# Nanobody variants against a thioredoxin-dependent peroxiredoxin

Target, a bacterial thioredoxin-dependent peroxiredoxin: MLQIGDQAPDFTLRTTTGATFRLAEQRGQRAIVLYFYPKDDTPGCTAEACSFRDQYEDFQDLGAEVIGVSSDSEASHQKFTQKHRLPFPLLADEGGKVRKLYEVPRSLLGILPGRVTFVIDKQGVIQYIFNSMQRATDHVSKAKEVLAGLAR

Starting nanobody binder (both chains numbered sequentially): QVQLQESGGGLVQPGGSLRLSCAASGFDYRYPFMSWVRQAPGEGREWVSSISVRGGWTYYADSVKGRFTIARDNVKNTLYLLMDSLKSDDTAVYYCARTFNPYFPAEDDYWGQGTQVTVSS

Backbone model:
Amino acid sequence: MLQIGDQAPDFTLRTTTGATFRLAEQRGQRAIVLYFYPKDDTPGCTAEACSFRDQYEDFQDLGAEVIGVSSDSEASHQKFTQKHRLPFPLLADEGGKVRKLYEVPRSLLGILPGRVTFVIDKQGVIQYIFNSMQRATDHVSKAKEVLAGLAR
Amino acid sequence: QVQLQESGGGLVQPGGSLRLSCAASGFDYRYPFMSWVRQAPGEGREWVSSISVRGGWTYYADSVKGRFTIARDNVKNTLYLLMDSLKSDDTAVYYCARTFNPYFPAEDDYWGQGTQVTVSS
């Protein structure tokens, strides 16, 4: 099971514009708030995404990029991004390979994908893991708090 | 209201270089990126590169990585695109935009009028 102090597993996924995102390419350049969410355009996921959006400048000031991951298609991510004007990339984990790689647990007897946020520092090391389905916007505030501690 | 004006386009030979400029005025915090987007004749718009207004983080389409450099002069509020190793496939109208997303330009973003870049022998 992934723990704080582990190297975040590398992966490559496509963004909504077809650009390639590879996690290992971010090492040495920026911290990453990598958040896994169940499904585009649902109330909890919308609240979480919009809270990340509304605080996006804070994450930039803290040296971090926000990256959202779900198993929705690129087309669904395009609609979700446009509808809520999300300023960060959403990655299409069709088939759930990266979710499995990160050991994101399912909820409701395996019916729903889980909601988990990883804070990954510039060296690619996991500094925080927050797992909560109901506290969707707490993912945002806790990630900011951890990053502020790392900036010291 | 955000205003954007591109310049620096022109005719250049394959392998050549060109620098585009975009004079910007106004701000809108809901649009944290400045971007270059291009449109070749008869084609849709293709995102090229973005830079975050805060932090100066750069993003590049796979087709231009290693050849193009995006930069911003915060004092002059001017966006640049330095294009090296130009190919005929780079021929397009290049637009400056103030965008809400670094990878996905939208119709309701702020757009300039465009500047033509032509790469031919």

All structures, and all judgments of whether a substitution strengthened, weakened or maintained binding, came from computation rather than measurement.

## F to R at position 33, N to L at position 101

Changing F to R at position 33 and N to L at position 101 of the starting binder made the modelled interaction much weaker. F33 in CDR1 had rested against target Y56 and P87, while N101 in CDR3 had hydrogen-bonded to the backbone of target L86 and F88. The mutant could not be placed reliably. A leucine side chain cannot form those bonds, but either substitution may have been responsible.

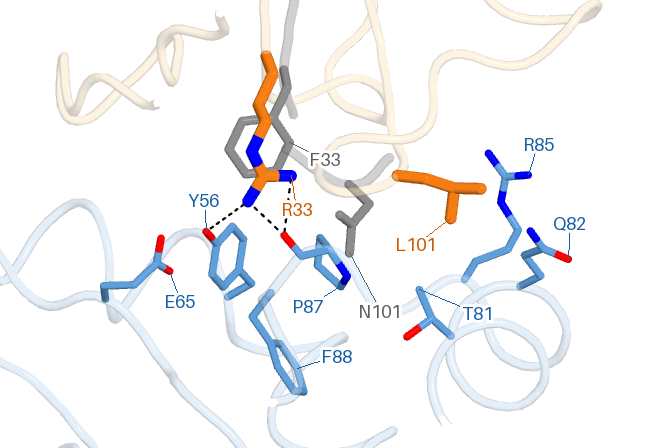
F to R at position 33 and N to L at position 101, with old side chains gray, new ones orange and target residues, including Y56, P87 and F88, blue. The close-ups each come from a single predicted structure, whose polar contacts are dashed; the text follows the consensus of the predictions, so the two can differ.

## Y to K at position 59, F to T at position 104

Y to K at position 59, with F to T at position 104, greatly weakened the predicted interaction. Binder Y59 had hydrogen-bonded to target E65, and binder F104 had covered target T17, Q78 and Q82. No dependable pose emerged, and the costs of removing the two rings could not be separated.

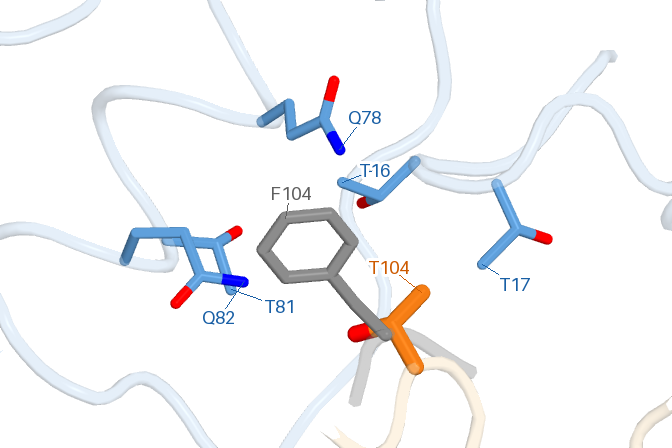
F to T at position 104, beside target T17, Q78 and Q82.

## F to M at position 33

With F to M at position 33, the modelled interaction was essentially unchanged. Methionine kept the contact with target Y56 but not with P87, suggesting that a flexible nonpolar chain could do much of the ring's work.

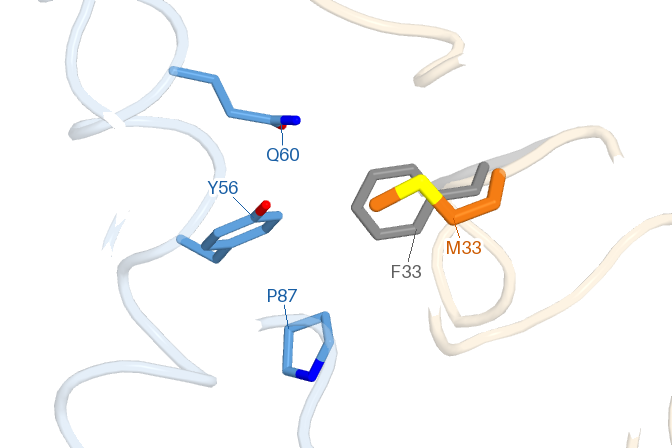
F to M at position 33, near target Y56, Q60 and P87.

## F to Q at position 100

F to Q at position 100 left the modelled interaction far weaker. The CDR3 ring had lain against target T81 and R85, and the mutant had no reliable pose. The polar amide was probably a poor replacement for a broad nonpolar surface. The starting binder remained the template for further substitutions.

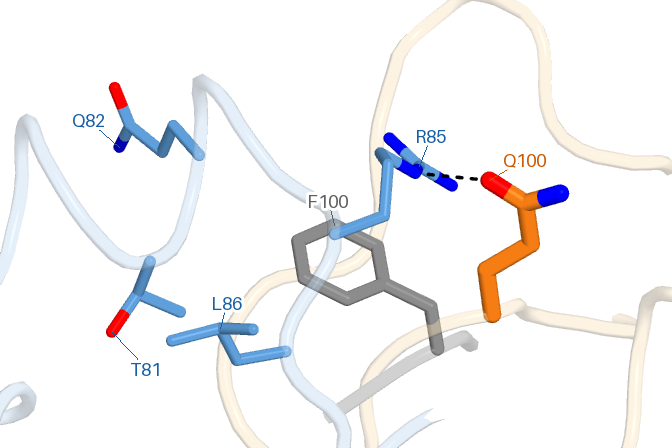
F to Q at position 100, beside target T81, R85 and L86.

## S to N at position 52, F to L at position 104

S to N at position 52 and F to L at position 104 together made the computed interaction much stronger. In CDR2, S52 had only grazed target Q60, whereas the longer N52 lay against it and formed a hydrogen bond. Binder L104 retained only target T17 among the former ring's partners.

Elsewhere, binder W57 gained a hydrogen bond to the backbone of target Q60, while binder Y59 and D62 lost theirs to target E65 and T20. The new amide was a plausible source of the gain, although neither substitution was tested alone. This mutant became the template.

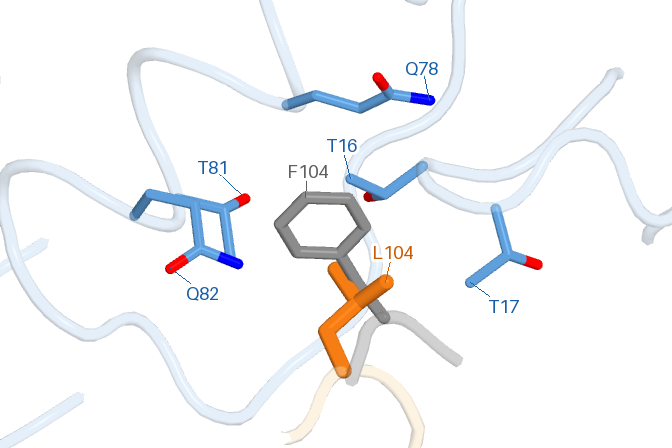
F to L at position 104, near target T17, Q78 and Q82.

## Y to S at position 29

After Y to S at position 29, the modelled interaction grew stronger. Neither residue touched the target consistently, so direct contacts did not explain the gain. The smaller side chain may have let CDR1 settle differently: binder Y31 gained a hydrogen bond to target R85, and binder P32 and N52 engaged target Y56. S29 was carried forward.

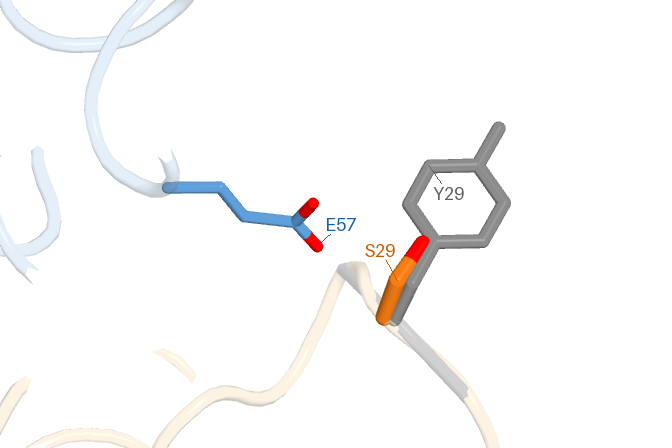
Y to S at position 29, with target E57 and the old binder overlaid on the new pose.

## R to G at position 54, W to F at position 57

Combining R to G at position 54 with W to F at position 57 weakened the predicted interaction. Glycine gave up the arginine's salt bridge to target D61 and its contacts with E57 and Q60 on the same acidic helix. Phenylalanine still met target R30, G63 and A64 but, being smaller and lacking the indole NH, neither touched nor hydrogen-bonded to E65. Either loss could have mattered.

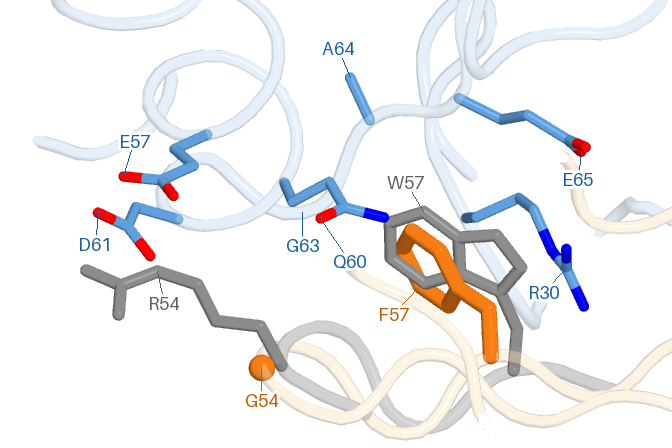
R to G at position 54 and W to F at position 57, with target R30, E57, D61 and E65.

## Y to R at position 103

Y to R at position 103 produced a weaker modelled interaction. Tyrosine had covered target T15, T17, A19 and P89, with a backbone hydrogen bond to T17. Arginine instead formed a salt bridge with target E65, and the binder shifted, losing hydrogen bonds to target Y56 and R85. The new charge pair apparently did not repay these losses.

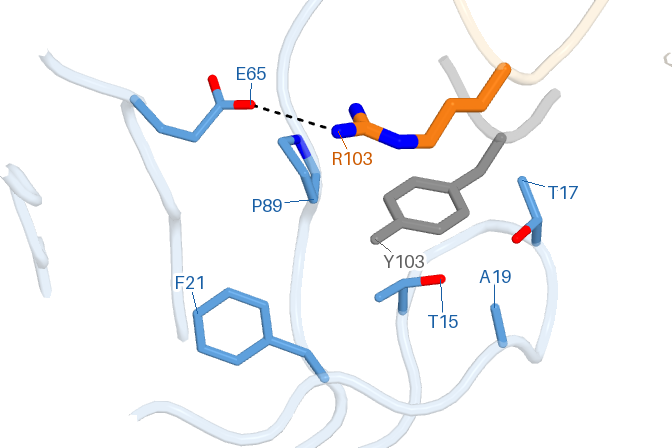
Y to R at position 103, with target T15, A19, E65 and P89.

## F to H at position 33

F to H at position 33 strengthened the modelled interaction. Histidine kept a flat ring against target Y56 and hydrogen-bonded to the backbone of target P87, which phenylalanine had merely touched. That bond, which the methionine mutant also lacked, probably accounted for the advantage. H33 joined the template.

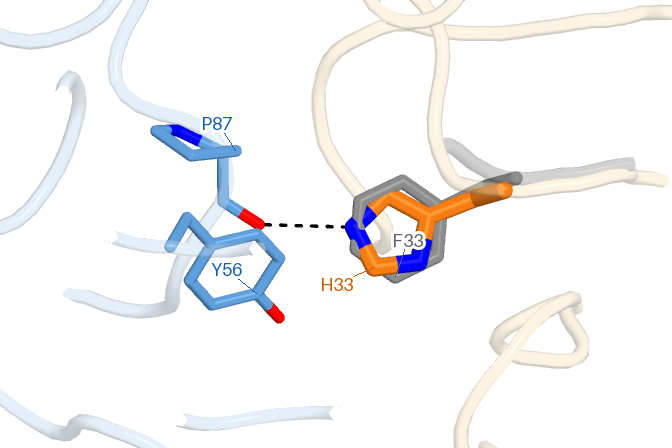
F to H at position 33, beside target Y56 and P87.

## L to I at position 104

With L to I at position 104, the computed interaction held steady. In this template, leucine reached target T17, Q78, T81 and Q82. Isoleucine kept the helical partners and exchanged T17 for T16, suggesting that either branching pattern fitted. Leucine was retained.

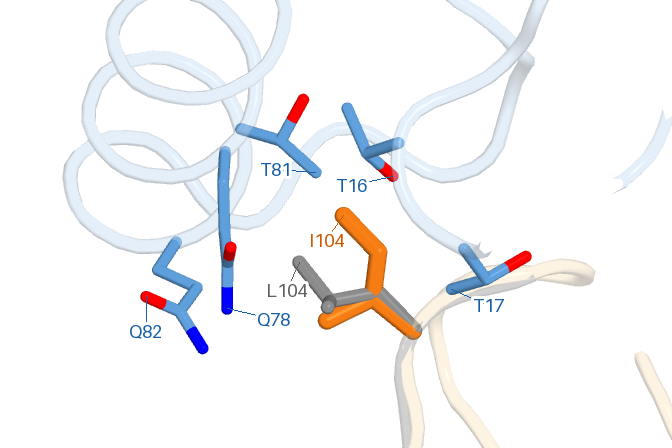
L to I at position 104, among target T16, T17, Q78, T81 and Q82.

## Y to L at position 59, F to M at position 100

When Y to L at position 59 accompanied F to M at position 100, the modelled interaction became weaker. Lacking a hydroxyl, binder L59 lost the hydrogen bond to target E65 and only brushed Q26 and R30. Binder M100 stayed against target R85 and L86 but no longer met T81. The separate contributions were unresolved.

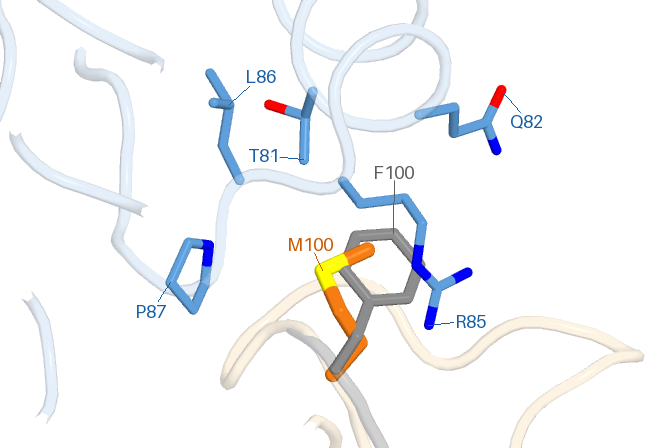
F to M at position 100, near target T81, R85 and L86.

## F to Y at position 100, P to W at position 102

F to Y at position 100, paired with P to W at position 102, weakened the computed interaction. Binder Y100 lost contact with target T81. Where proline had touched only target P89, the bulky tryptophan also reached F88 and hydrogen-bonded to Y56 and E65. However, binder N52 and N101 lost their bonds to target Y56 and the F88 backbone, so the new contacts may have displaced more useful ones.

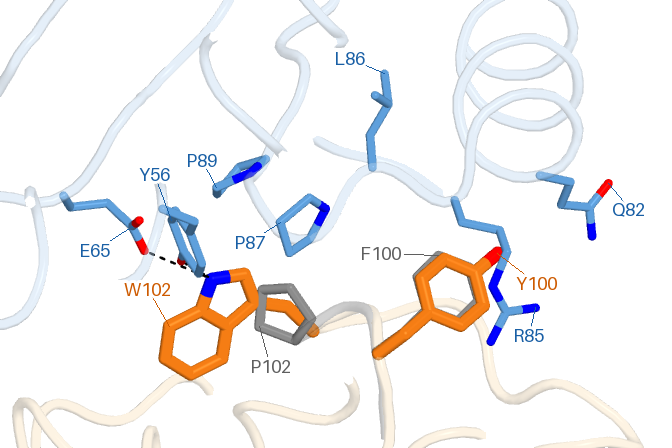
F to Y at position 100 and P to W at position 102, with target Y56, E65, R85 and P89.

## Y to Q at position 59

Y to Q at position 59 made the predicted interaction much weaker. Although polar, glutamine did not preserve the hydrogen bond to target E65, perhaps because it was too short, and it only skimmed target R30. The pose moved, and binder Y31 and H33 lost their bonds to target R85 and the P87 backbone.

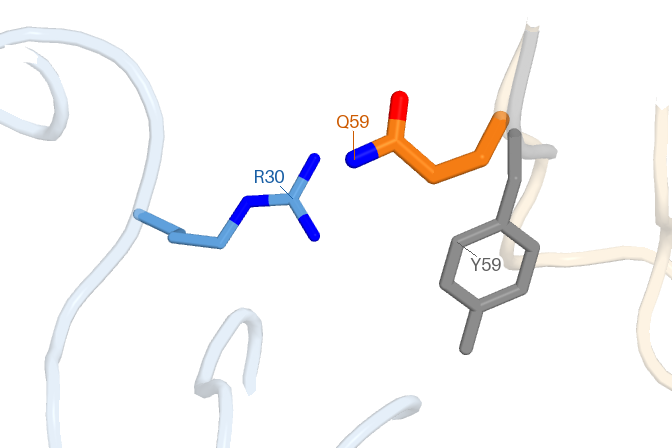
Y to Q at position 59, near target R30, with the old binder superposed on the new pose.

## G to L at position 55

Following G to L at position 55, the modelled interaction weakened. Leucine settled against target Q60, which glycine had scarcely reached. Meanwhile, binder N52 lost its close fit to Q60 and its bond to target Y56, and binder H33 also left Y56. The added bulk may have crowded its neighbours or strained the CDR2 turn.

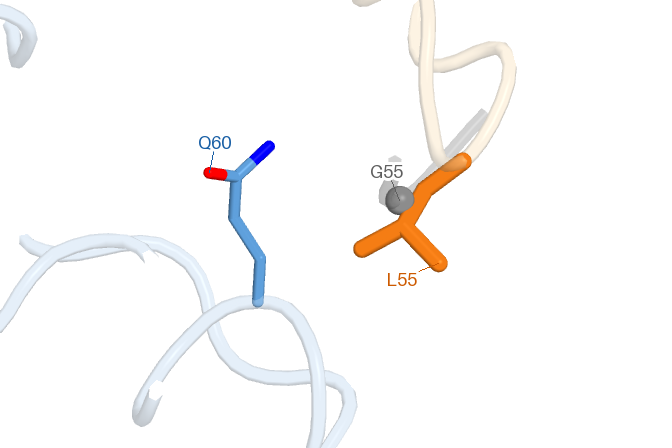
G to L at position 55, beside target Q60.

## H to L at position 33, Y to L at position 103

The mutant carrying H to L at position 33 and Y to L at position 103 had a far weaker modelled interaction. Binder L33 made no lasting contact, forfeiting target Y56 and the bond to the P87 backbone. Binder L103 touched target T15 and T17 but not A19 or P89. Branched chains seemed to cover these sites less well than rings, though neither substitution was isolated.

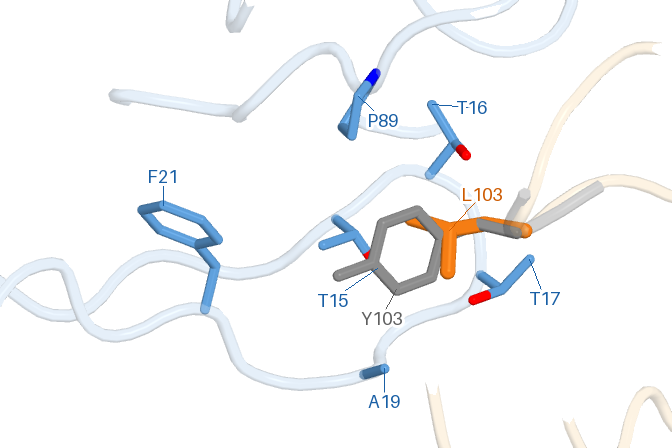
Y to L at position 103, near target T15, T17, A19 and P89.

## N to I at position 52

N to I at position 52 reduced the strength of the computed interaction. Isoleucine lay against target Y56 and Q60 but could not reproduce the amide's hydrogen bonds to them, and binder H33 and W57 also shed contacts. Filling the space without polar groups appeared insufficient.

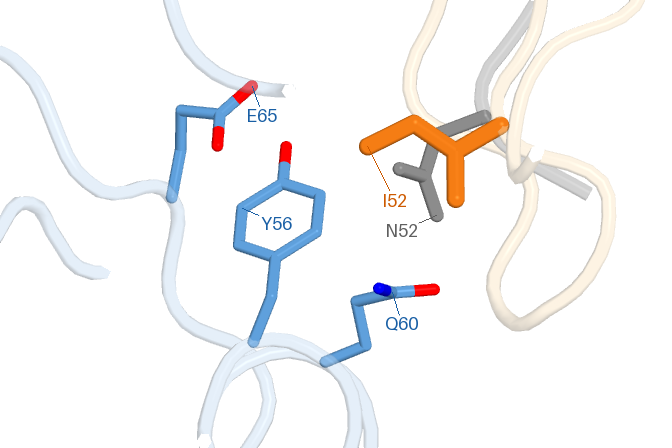
N to I at position 52, with target Y56, Q60 and E65.

## P to H at position 32, N to V at position 101

With P to H at position 32 and N to V at position 101, the modelled interaction weakened sharply. Proline had sat against target Y56 and P87, and asparagine had touched target T81 and bonded to the L86 and F88 backbone. No trustworthy pose was found. Both mutants lacking binder N101 fared this way, hinting that its amide mattered, but each carried a second substitution.

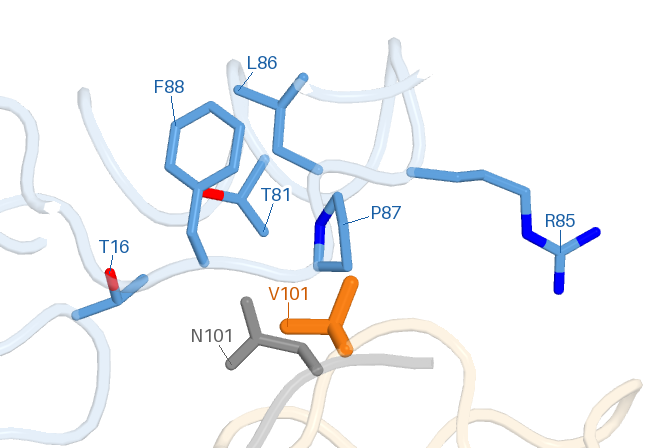
N to V at position 101, near target T81, L86 and F88.

## Y to F at position 103

Y to F at position 103 left the predicted interaction about as strong as before. Phenylalanine covered the same target residues, T15, A19 and P89, suggesting that the ring mattered and the hydroxyl was dispensable. The template kept tyrosine.

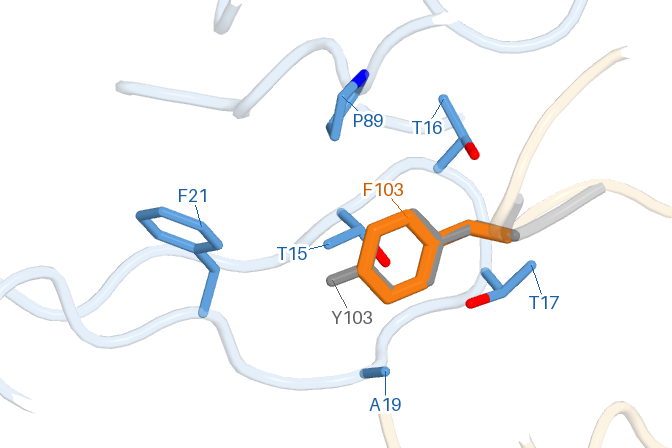
Y to F at position 103, beside target T15, A19 and P89.

## Final design and predicted preferences

The best design combined Y to S at position 29, F to H at position 33, S to N at position 52 and F to L at position 104. Its interface was predicted with confidence, and its modelled interaction was much stronger than that of the starting binder.

Final sequence: QVQLQESGGGLVQPGGSLRLSCAASGFDSRYPHMSWVRQAPGEGREWVSSINVRGGWTYYADSVKGRFTIARDNVKNTLYLLMDSLKSDDTAVYYCARTFNPYLPAEDDYWGQGTQVTVSS

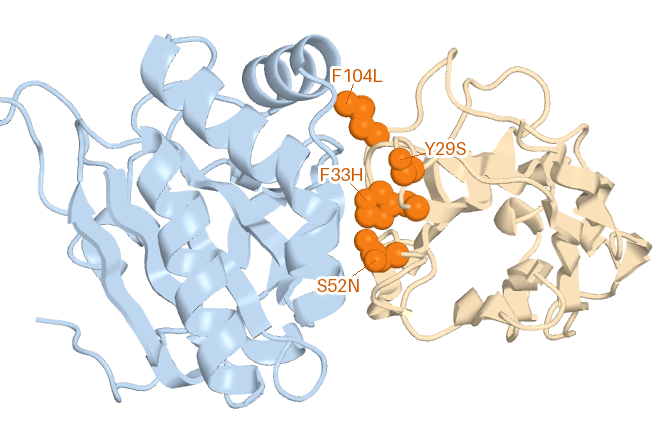
The final complex, with the target pale blue, the binder pale orange and side chains that differ from the start as orange spheres.

The predictions favored well-placed hydrogen-bonding groups on the binder: histidine at position 33 for the target P87 backbone, asparagine at 52 for target Y56 and Q60, and tyrosine at 59 for target E65. On the evidence of paired substitutions only, they also supported keeping asparagine at 101 for the target L86 and F88 backbone, arginine at 54 for target D61, and tryptophan at 57 for target E65.

In CDR3, the models favored nonpolar cover: phenylalanine at 100 against target T81, R85 and L86, tyrosine or phenylalanine at 103 over target T15, A19 and P89, and leucine or isoleucine at 104 along the target helix bearing Q78 and Q82. Serine was preferred to tyrosine at binder position 29, apparently indirectly. The predictions disfavored glutamine at binder positions 59 and 100, arginine at 103, isoleucine at 52 and leucine at 55, and more generally any added bulk that gained contacts at the expense of existing hydrogen bonds.